The target is a NUDIX hydrolase from the Patescibacteria group.

Target sequence: MTEDRFTLRASVHIFFMKDKDILLSLRKNISSDGQYSVVAGHLNGGETVTEAIIREAKEEVNVDIDSKDIEMKTVCHSYSKWNGQEFIQFYVICRKWQGELVNNEPDKCGEIKFCPVDSLPDNMVPYIRTAIEKVLSGVKYYEQGWNDDE

Starting minibinder sequence: MKLIITKIKVKQRFALSDIVEVDFVDENGKKYRMPIEVDDDDNNYEVAKKTIEEEYGAEVIKV

Co-folded model of the target and the binder:
Amino acid sequence: MTEDRFTLRASVHIFFMKDKDILLSLRKNISSDGQYSVVAGHLNGGETVTEAIIREAKEEVNVDIDSKDIEMKTVCHSYSKWNGQEFIQFYVICRKWQGELVNNEPDKCGEIKFCPVDSLPDNMVPYIRTAIEKVLSGVKYYEQGWNDDE
Amino acid sequence: MKLIITKIKVKQRFALSDIVEVDFVDENGKKYRMPIEVDDDDNNYEVAKKTIEEEYGAEVIKV
């Protein structure tokens, strides 16, 4: 019999950056509708974190990333008390890519735009706003959702 | 059985998901409430409708 082990989900989040500007995507017709997030997606299994980052970049904004241009920055271990789900969330910075960034998912994304990190929109997905602050301040690891006020 | 979703309230925006609280009513006015996780690529109403239809063996209608 196979031993039953705890498993959790993983995600990748990509901060495309030009100097102090970060690429945001406006969520449309999906969860967190009407809020700005970043290029992100699930780790699908059978792929590395690096491969997931490259795949999501191509899928969402139609650019190619060389693995050497991915800066692995921060990991968050998150929890939801509402359903007991846990994520390991990878946050990376990418400053160089091939191709022109375009909104490649217009049914799920209202726009993409570069925004100064010191003037982020009020309608940011809250955990993404937190992640931007953590990554840019040099935090390498943090936990979120494990206490009552999150 | 026919049900109408009356409210979807986001309880938590969590790691590529929303956790939503869904209020719905039956044709007799009886009120129900269910928490539902809505994944990153999914629409809150469409997931709520599908989940409720499966759980209750019902049709969710929009008025």

Nothing here was measured in an experiment: all structures and effects on binding are computational predictions.

Variant 1 introduced R13P, A15T and S17M into the binder. R13, on the first strand, had lain against target S32, Q35 and P126 and hydrogen-bonded to that glutamine. A15, in the following loop, had rested on target F87 and Q89, while S17, on the second strand, only grazed target R9. The variant was expected to be a stronger binder and became the parent sequence. P13 turned toward target S80 and W82, T15 added a hydrogen bond to target Q89, and M17 reached target F87. More nonpolar contact with these aromatic rings may have helped, though no mutation could be credited individually.

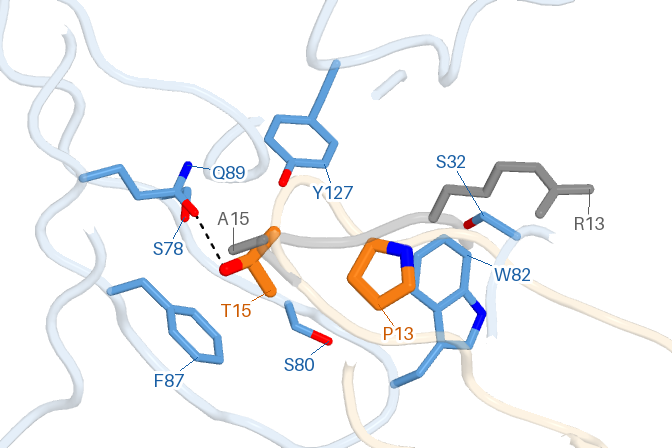
R13P and A15T near target S80, W82, F87 and Q89, with old side chains in gray, new ones in orange and target residues in blue. The close-ups each come from a single predicted structure, whose polar contacts are dashed; only those that persist from model to model count as bonds in the text.

Variant 2 combined P13K, M17I and D18E. P13 had contacted target S80 and W82, M17 had touched target F87, and D18 had sat against target S31 while hydrogen-bonding to the backbone and side chain of target S32. A much weaker binder was expected, and the parent sequence stayed. The complex could not be modelled reliably, so any explanation is tentative, but a longer acid at binder position 18 might have overshot its partner.

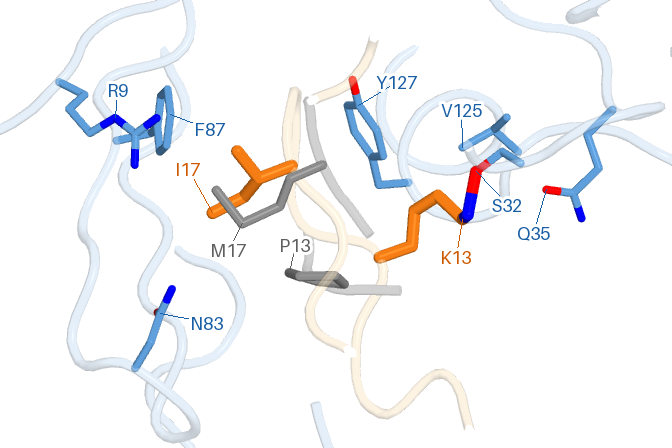
P13K and M17I with target S32, Q35, F87 and Y127.

Variant 3 carried P13Y, P35Q and D40E. P13 had rested on target S80 and W82, and P35, on the third strand, had no lasting contact. Loop residue D40 had formed a salt bridge with target R27 and backbone hydrogen bonds to target R27 and S31. Expected to be a stronger binder, this variant replaced the parent sequence. Y13 lay against target S32, Q35 and P126, and binder Q35 hydrogen-bonded to the backbone of target W82. E40 kept only the backbone bond to target R27. The broad tyrosine ring and the new glutamine bond plausibly outweighed the lost salt bridge.

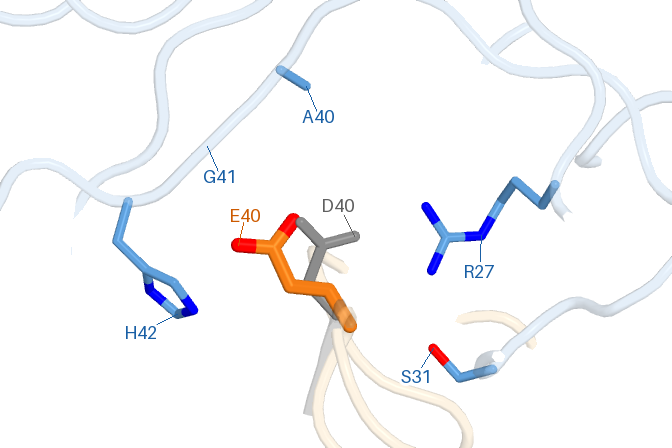
D40E with target R27, S31 and H42.

Variant 4 made the single mutation T15G. The threonine had hydrogen-bonded to target S78 and Q89 and fitted against target F87 and Q89. The result was expected to be a weaker binder and was dropped. Glycine only brushed target F87, Q89 and Y127, and binder M17 lost contact with target F87. Removing the side chain probably left a gap and loosened the loop.

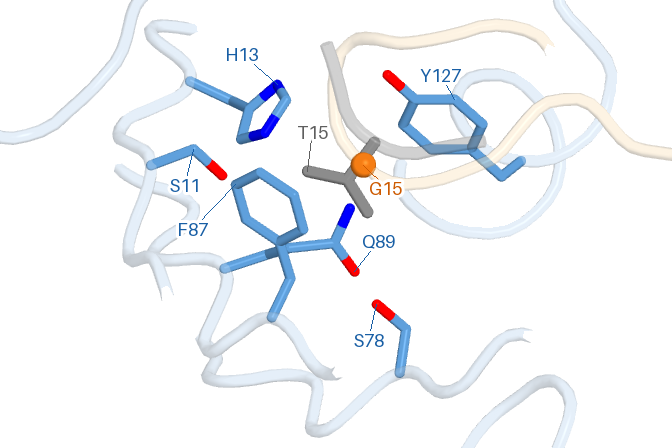
T15G with target S78, F87, Q89 and Y127.

In variant 5, the mutations were M17H, E37P and N43Y. M17 had touched target F87, E37 had hydrogen-bonded to target N83 and Q85, and loop residue N43 had bonded to the backbone of target N29. This design was expected to be a far weaker binder and was set aside. No dependable binding arrangement emerged. Proline lacks both a polar side chain and a backbone NH, so it may have removed bonds to the target while disturbing the binder's third strand.

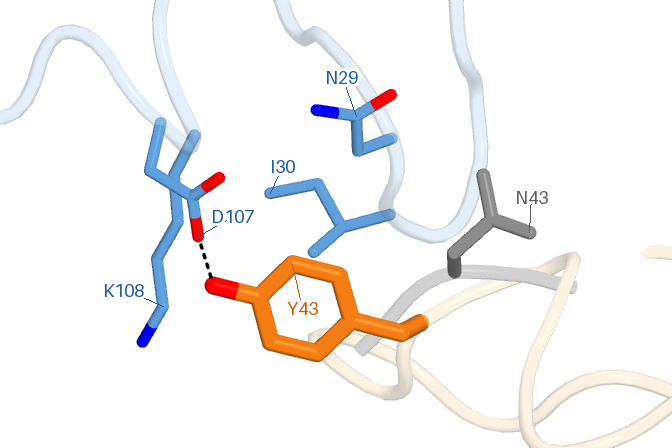
N43Y with target N29, I30 and K108.

Variant 6 brought together T15S, D39S and N44R. T15 had contacted target S78, F87 and Q89, the backbone of D39 had bonded to target S31, and N44, in the helix, had skimmed that same serine. The expectation was a weaker binder, so the parent sequence was kept. S15 still touched target F87 and Q89 but bonded to target S11 and H42 instead. S39 lost its backbone bond, R44 made only glancing contact, and binder N43 let go of target N29. Poorer anchoring along target N29 to S31 may have contributed, as may the loss of threonine's methyl group.

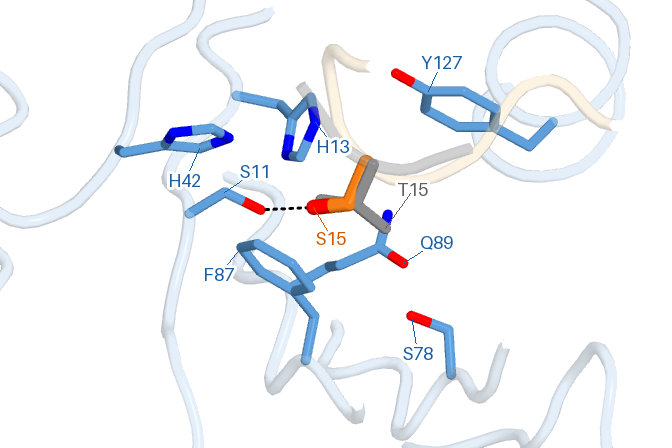
T15S with target S11, H42, F87 and Q89.

Variant 7 contained only E37D. The glutamate had lain against target N83 and hydrogen-bonded to target N83 and Q85. This variant was expected to be a stronger binder and became the parent sequence. Aspartate kept the same partners, so the contacts did not explain the gain. One possibility is that a shorter acid gives up less flexibility when making the same bonds.

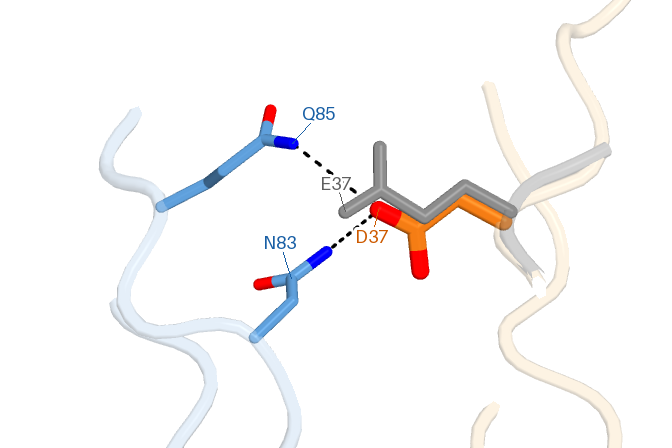
E37D with target N83 and Q85.

Variant 8 introduced Q12M, F14G and D42R. Q12 had hydrogen-bonded to target S80 and leaned on target W82. F14 had nestled among target S78, Y79, S80, Q85 and F87, and D42 had made a backbone-to-backbone bond with target S31. A much weaker binder was expected, and the mutations were discarded. M12 kept the tryptophan contact without the hydrogen bond, R42 kept the backbone bond, and G14 merely grazed target Y127. Losing the phenylalanine's broad contact surface was the likeliest cause.

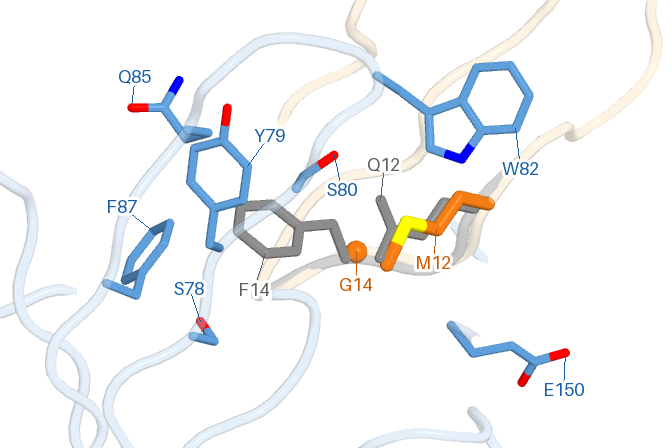
F14G and Q12M with target S78, Y79, S80, W82 and F87.

Variant 9 combined Y13Q, L16I and D37N. Y13 had covered target S32, Q35 and P126, and D37 had bonded to target N83 and Q85. Loop residue L16 had fitted against target S11, G41 and H42, its backbone bonded to target Y127. The variant was expected to be a far weaker binder and was not kept. Q13 traded ring contact for hydrogen bonds to target S32 and Q35, I16 shifted from target S11 toward A40, and N37 lost target Q85. Binder F14 also slipped off target Q85 and F87, suggesting that the central loop no longer sat as before.

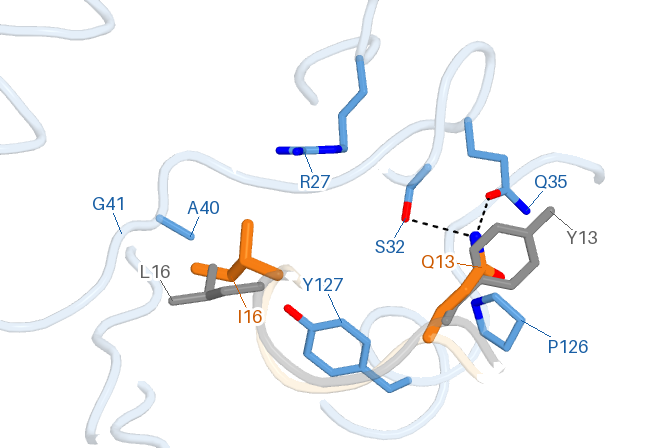
L16I and Y13Q with target S32, Q35, A40, G41 and Y127.

For variant 10, the mutations were F14E, D18S and E40R. F14 had occupied the patch around target Y79 and F87, D18 had engaged target S31 and S32, and E40 had bonded to target R27 and H42. This too was expected to be a much weaker binder, leaving the parent sequence in place. Its position on the target was uncertain. A charge in the phenylalanine's site and an arginine near target R27 could both have been unfavorable.

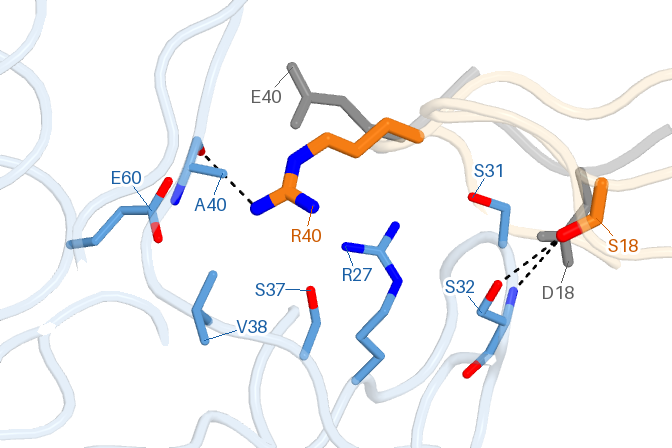
E40R and D18S with target R27, S31 and S32.

Variant 11 tested T15P alone, replacing the threonine that had bonded to target S78 and Q89 and touched target F87. It was expected to be about as strong a binder as the parent sequence, which was retained. Proline gave up the hydrogen bonds but fitted against target S78, F87, Q89 and Y127. Taken with the glycine result, this suggested that filling the space could compensate for the missing hydroxyl.

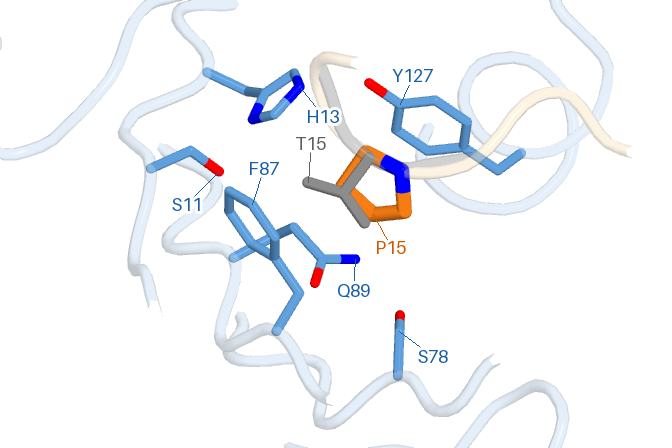
T15P with target S78, F87, Q89 and Y127.

Variant 12 carried L16D, Q35I and N44G. L16 had contacted target S11, G41 and H42, binder Q35 had bonded to the backbone of target W82, and N44 had scarcely reached target S31. Expected to be a far weaker binder, it was rejected. D16 hydrogen-bonded to target H42, S31 and Y127 but lost leucine's close fit, and neither I35 nor G44 held a steady contact. The new bonds probably could not repay the cost of stripping water from a charged group.

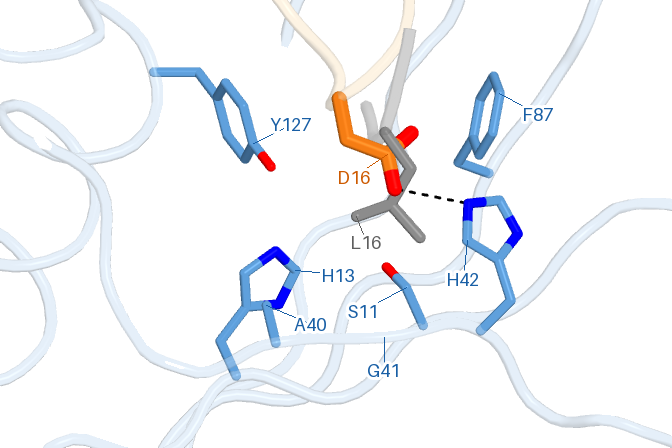
L16D with target S11, G41, H42 and Y127.

Variant 13 made only N44R, where the asparagine had brushed target S31. It was expected to be neither a stronger nor a weaker binder, and the parent sequence stayed. Arginine just skimmed target S32 and D33, consistent with a peripheral position. This pointed to T15S or D39S as the more likely source of the loss in variant 6.

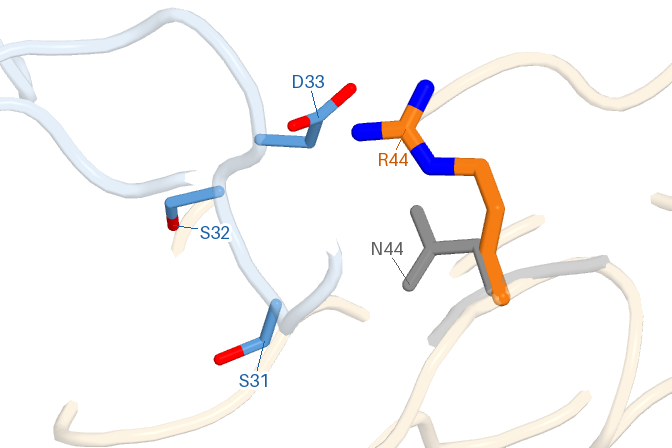
N44R with target S31, S32 and D33.

Variant 14 introduced Y13F, F14Y and N43F. Y13 had rested on target S32, Q35 and P126, F14 had sat beside target Y79 and F87, and N43 had bonded to the backbone of target N29. A much weaker binder was expected, and the variant was dropped. F13 kept target P126 and gained a backbone bond to target Y127, while F43 lay on target N29, I30 and D33. Y14 moved to target Q144, G145 and E150, and binder T15 lost its hydrogen bonds. The original site may have had no room for an added hydroxyl at binder position 14.

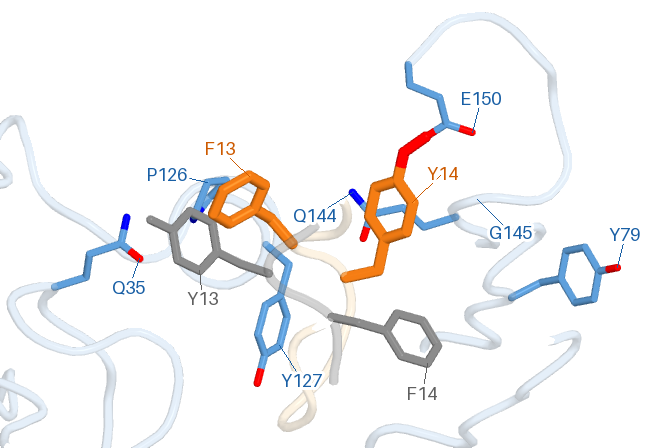
F14Y and Y13F with target Y79, P126, Y127, Q144 and E150.

Variant 15 combined L16F, D37E and N44T. L16 had fitted against target S11, G41 and H42, D37 had bonded to target N83 and Q85, and N44 had grazed target S31. This design was expected to be a far weaker binder and was not carried forward. F16 additionally reached target A40 and F87 but lost its backbone bond to target Y127. E37 lost target Q85, and T44 remained peripheral. The larger ring may have displaced the loop, compounding the reversal of E37D.

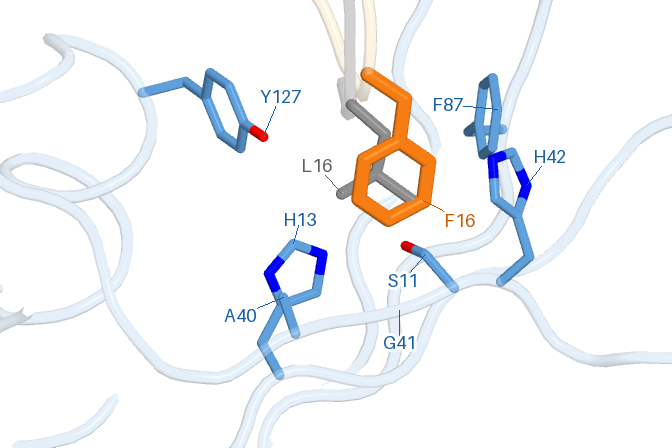
L16F with target A40, G41, H42, F87 and Y127.

Variant 16 comprised Y13P, T15P and D37E. Y13 had covered target S32, Q35 and P126, T15 had bonded to target S78 and Q89, and D37 to target N83 and Q85. The expectation was a much weaker binder, so the parent sequence stood. P13 touched only target P126, P15 sat as in variant 11, and E37 kept the aspartate's partners. Each residue had been tolerated before, but the lost tyrosine surface and the longer acid may have added up, and two nearby prolines may have strained the backbone.

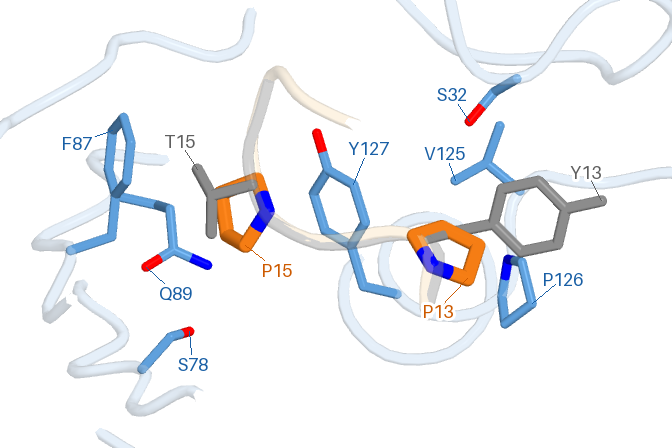
T15P and Y13P with target S78, F87, Q89 and P126.

Variant 17 carried Y13M, Q35M and D37Y. Y13 had lain on target S32, Q35 and P126, binder Q35 had bonded to the backbone of target W82, and D37 to target N83 and Q85. It was expected to be a far weaker binder and was discarded. M13 kept tyrosine's contacts and added target V125, whereas M35 and Y37 touched target W82 and N83 without hydrogen bonds. Binder T15 switched bonding partners, and L16 lost its bond to target Y127. Nonpolar contact apparently could not replace the third strand's polar anchors.

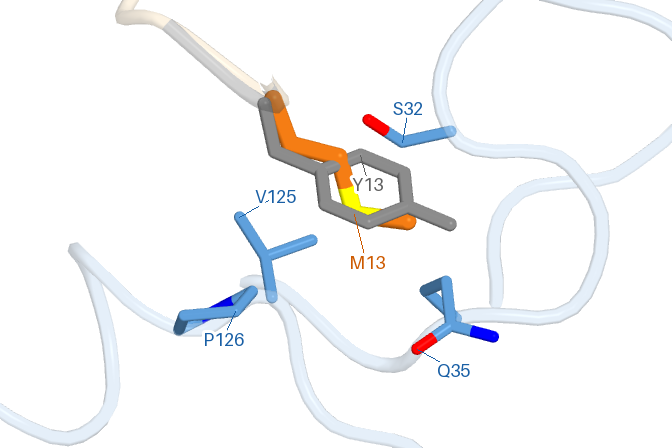
Y13M with target S32, Q35, V125 and P126.

The best design was variant 7, which differed from the start by R13Y, A15T, S17M, P35Q, E37D and D40E. Its interface was modelled with confidence, and it was expected to be a much stronger binder than the starting design.

Final sequence: MKLIITKIKVKQYFTLMDIVEVDFVDENGKKYRMQIDVDEDDNNYEVAKKTIEEEYGAEVIKV

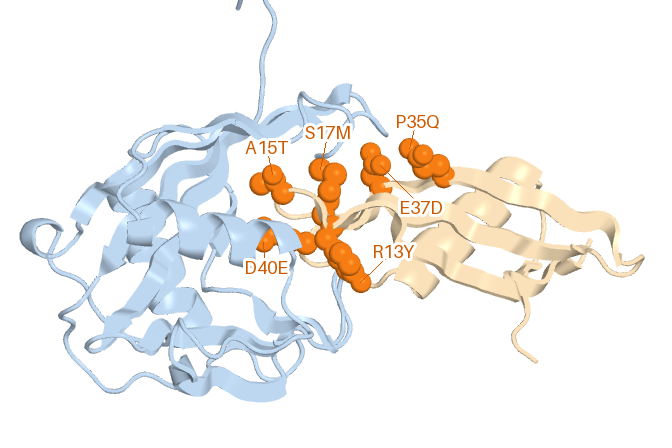
The whole final complex, with the target in pale blue, the binder in pale orange and side chains that differ from the start as orange spheres.

For this target, the predictions favored a closely fitting run of binder residues from 13 to 17: tyrosine at 13 against target S32, Q35 and P126, phenylalanine at 14 beside target Y79 and F87, threonine or proline at 15 against target F87 and Q89, leucine at 16 by target G41 and H42, and methionine at 17 on target F87. Around this core they favored polar anchors, with binder Q12 bonding to target S80, D18 to target S32, Q35 to target W82, and D37, preferable to glutamate, to target N83 and Q85. Binder residues 39 to 43 added backbone and side-chain bonds along target R27 to S31, while position 44 appeared to matter little.

The predictions argued against glycine at binder position 15, against replacing F14 or L16 even with similar residues, and against trading the polar groups at 35 and 37 for nonpolar bulk. Only the preferences at 15, the choice of aspartate over glutamate at 37 and the tolerance of arginine at 44 came from single mutations. The rest were inferred from contacts and combined changes and are less certain.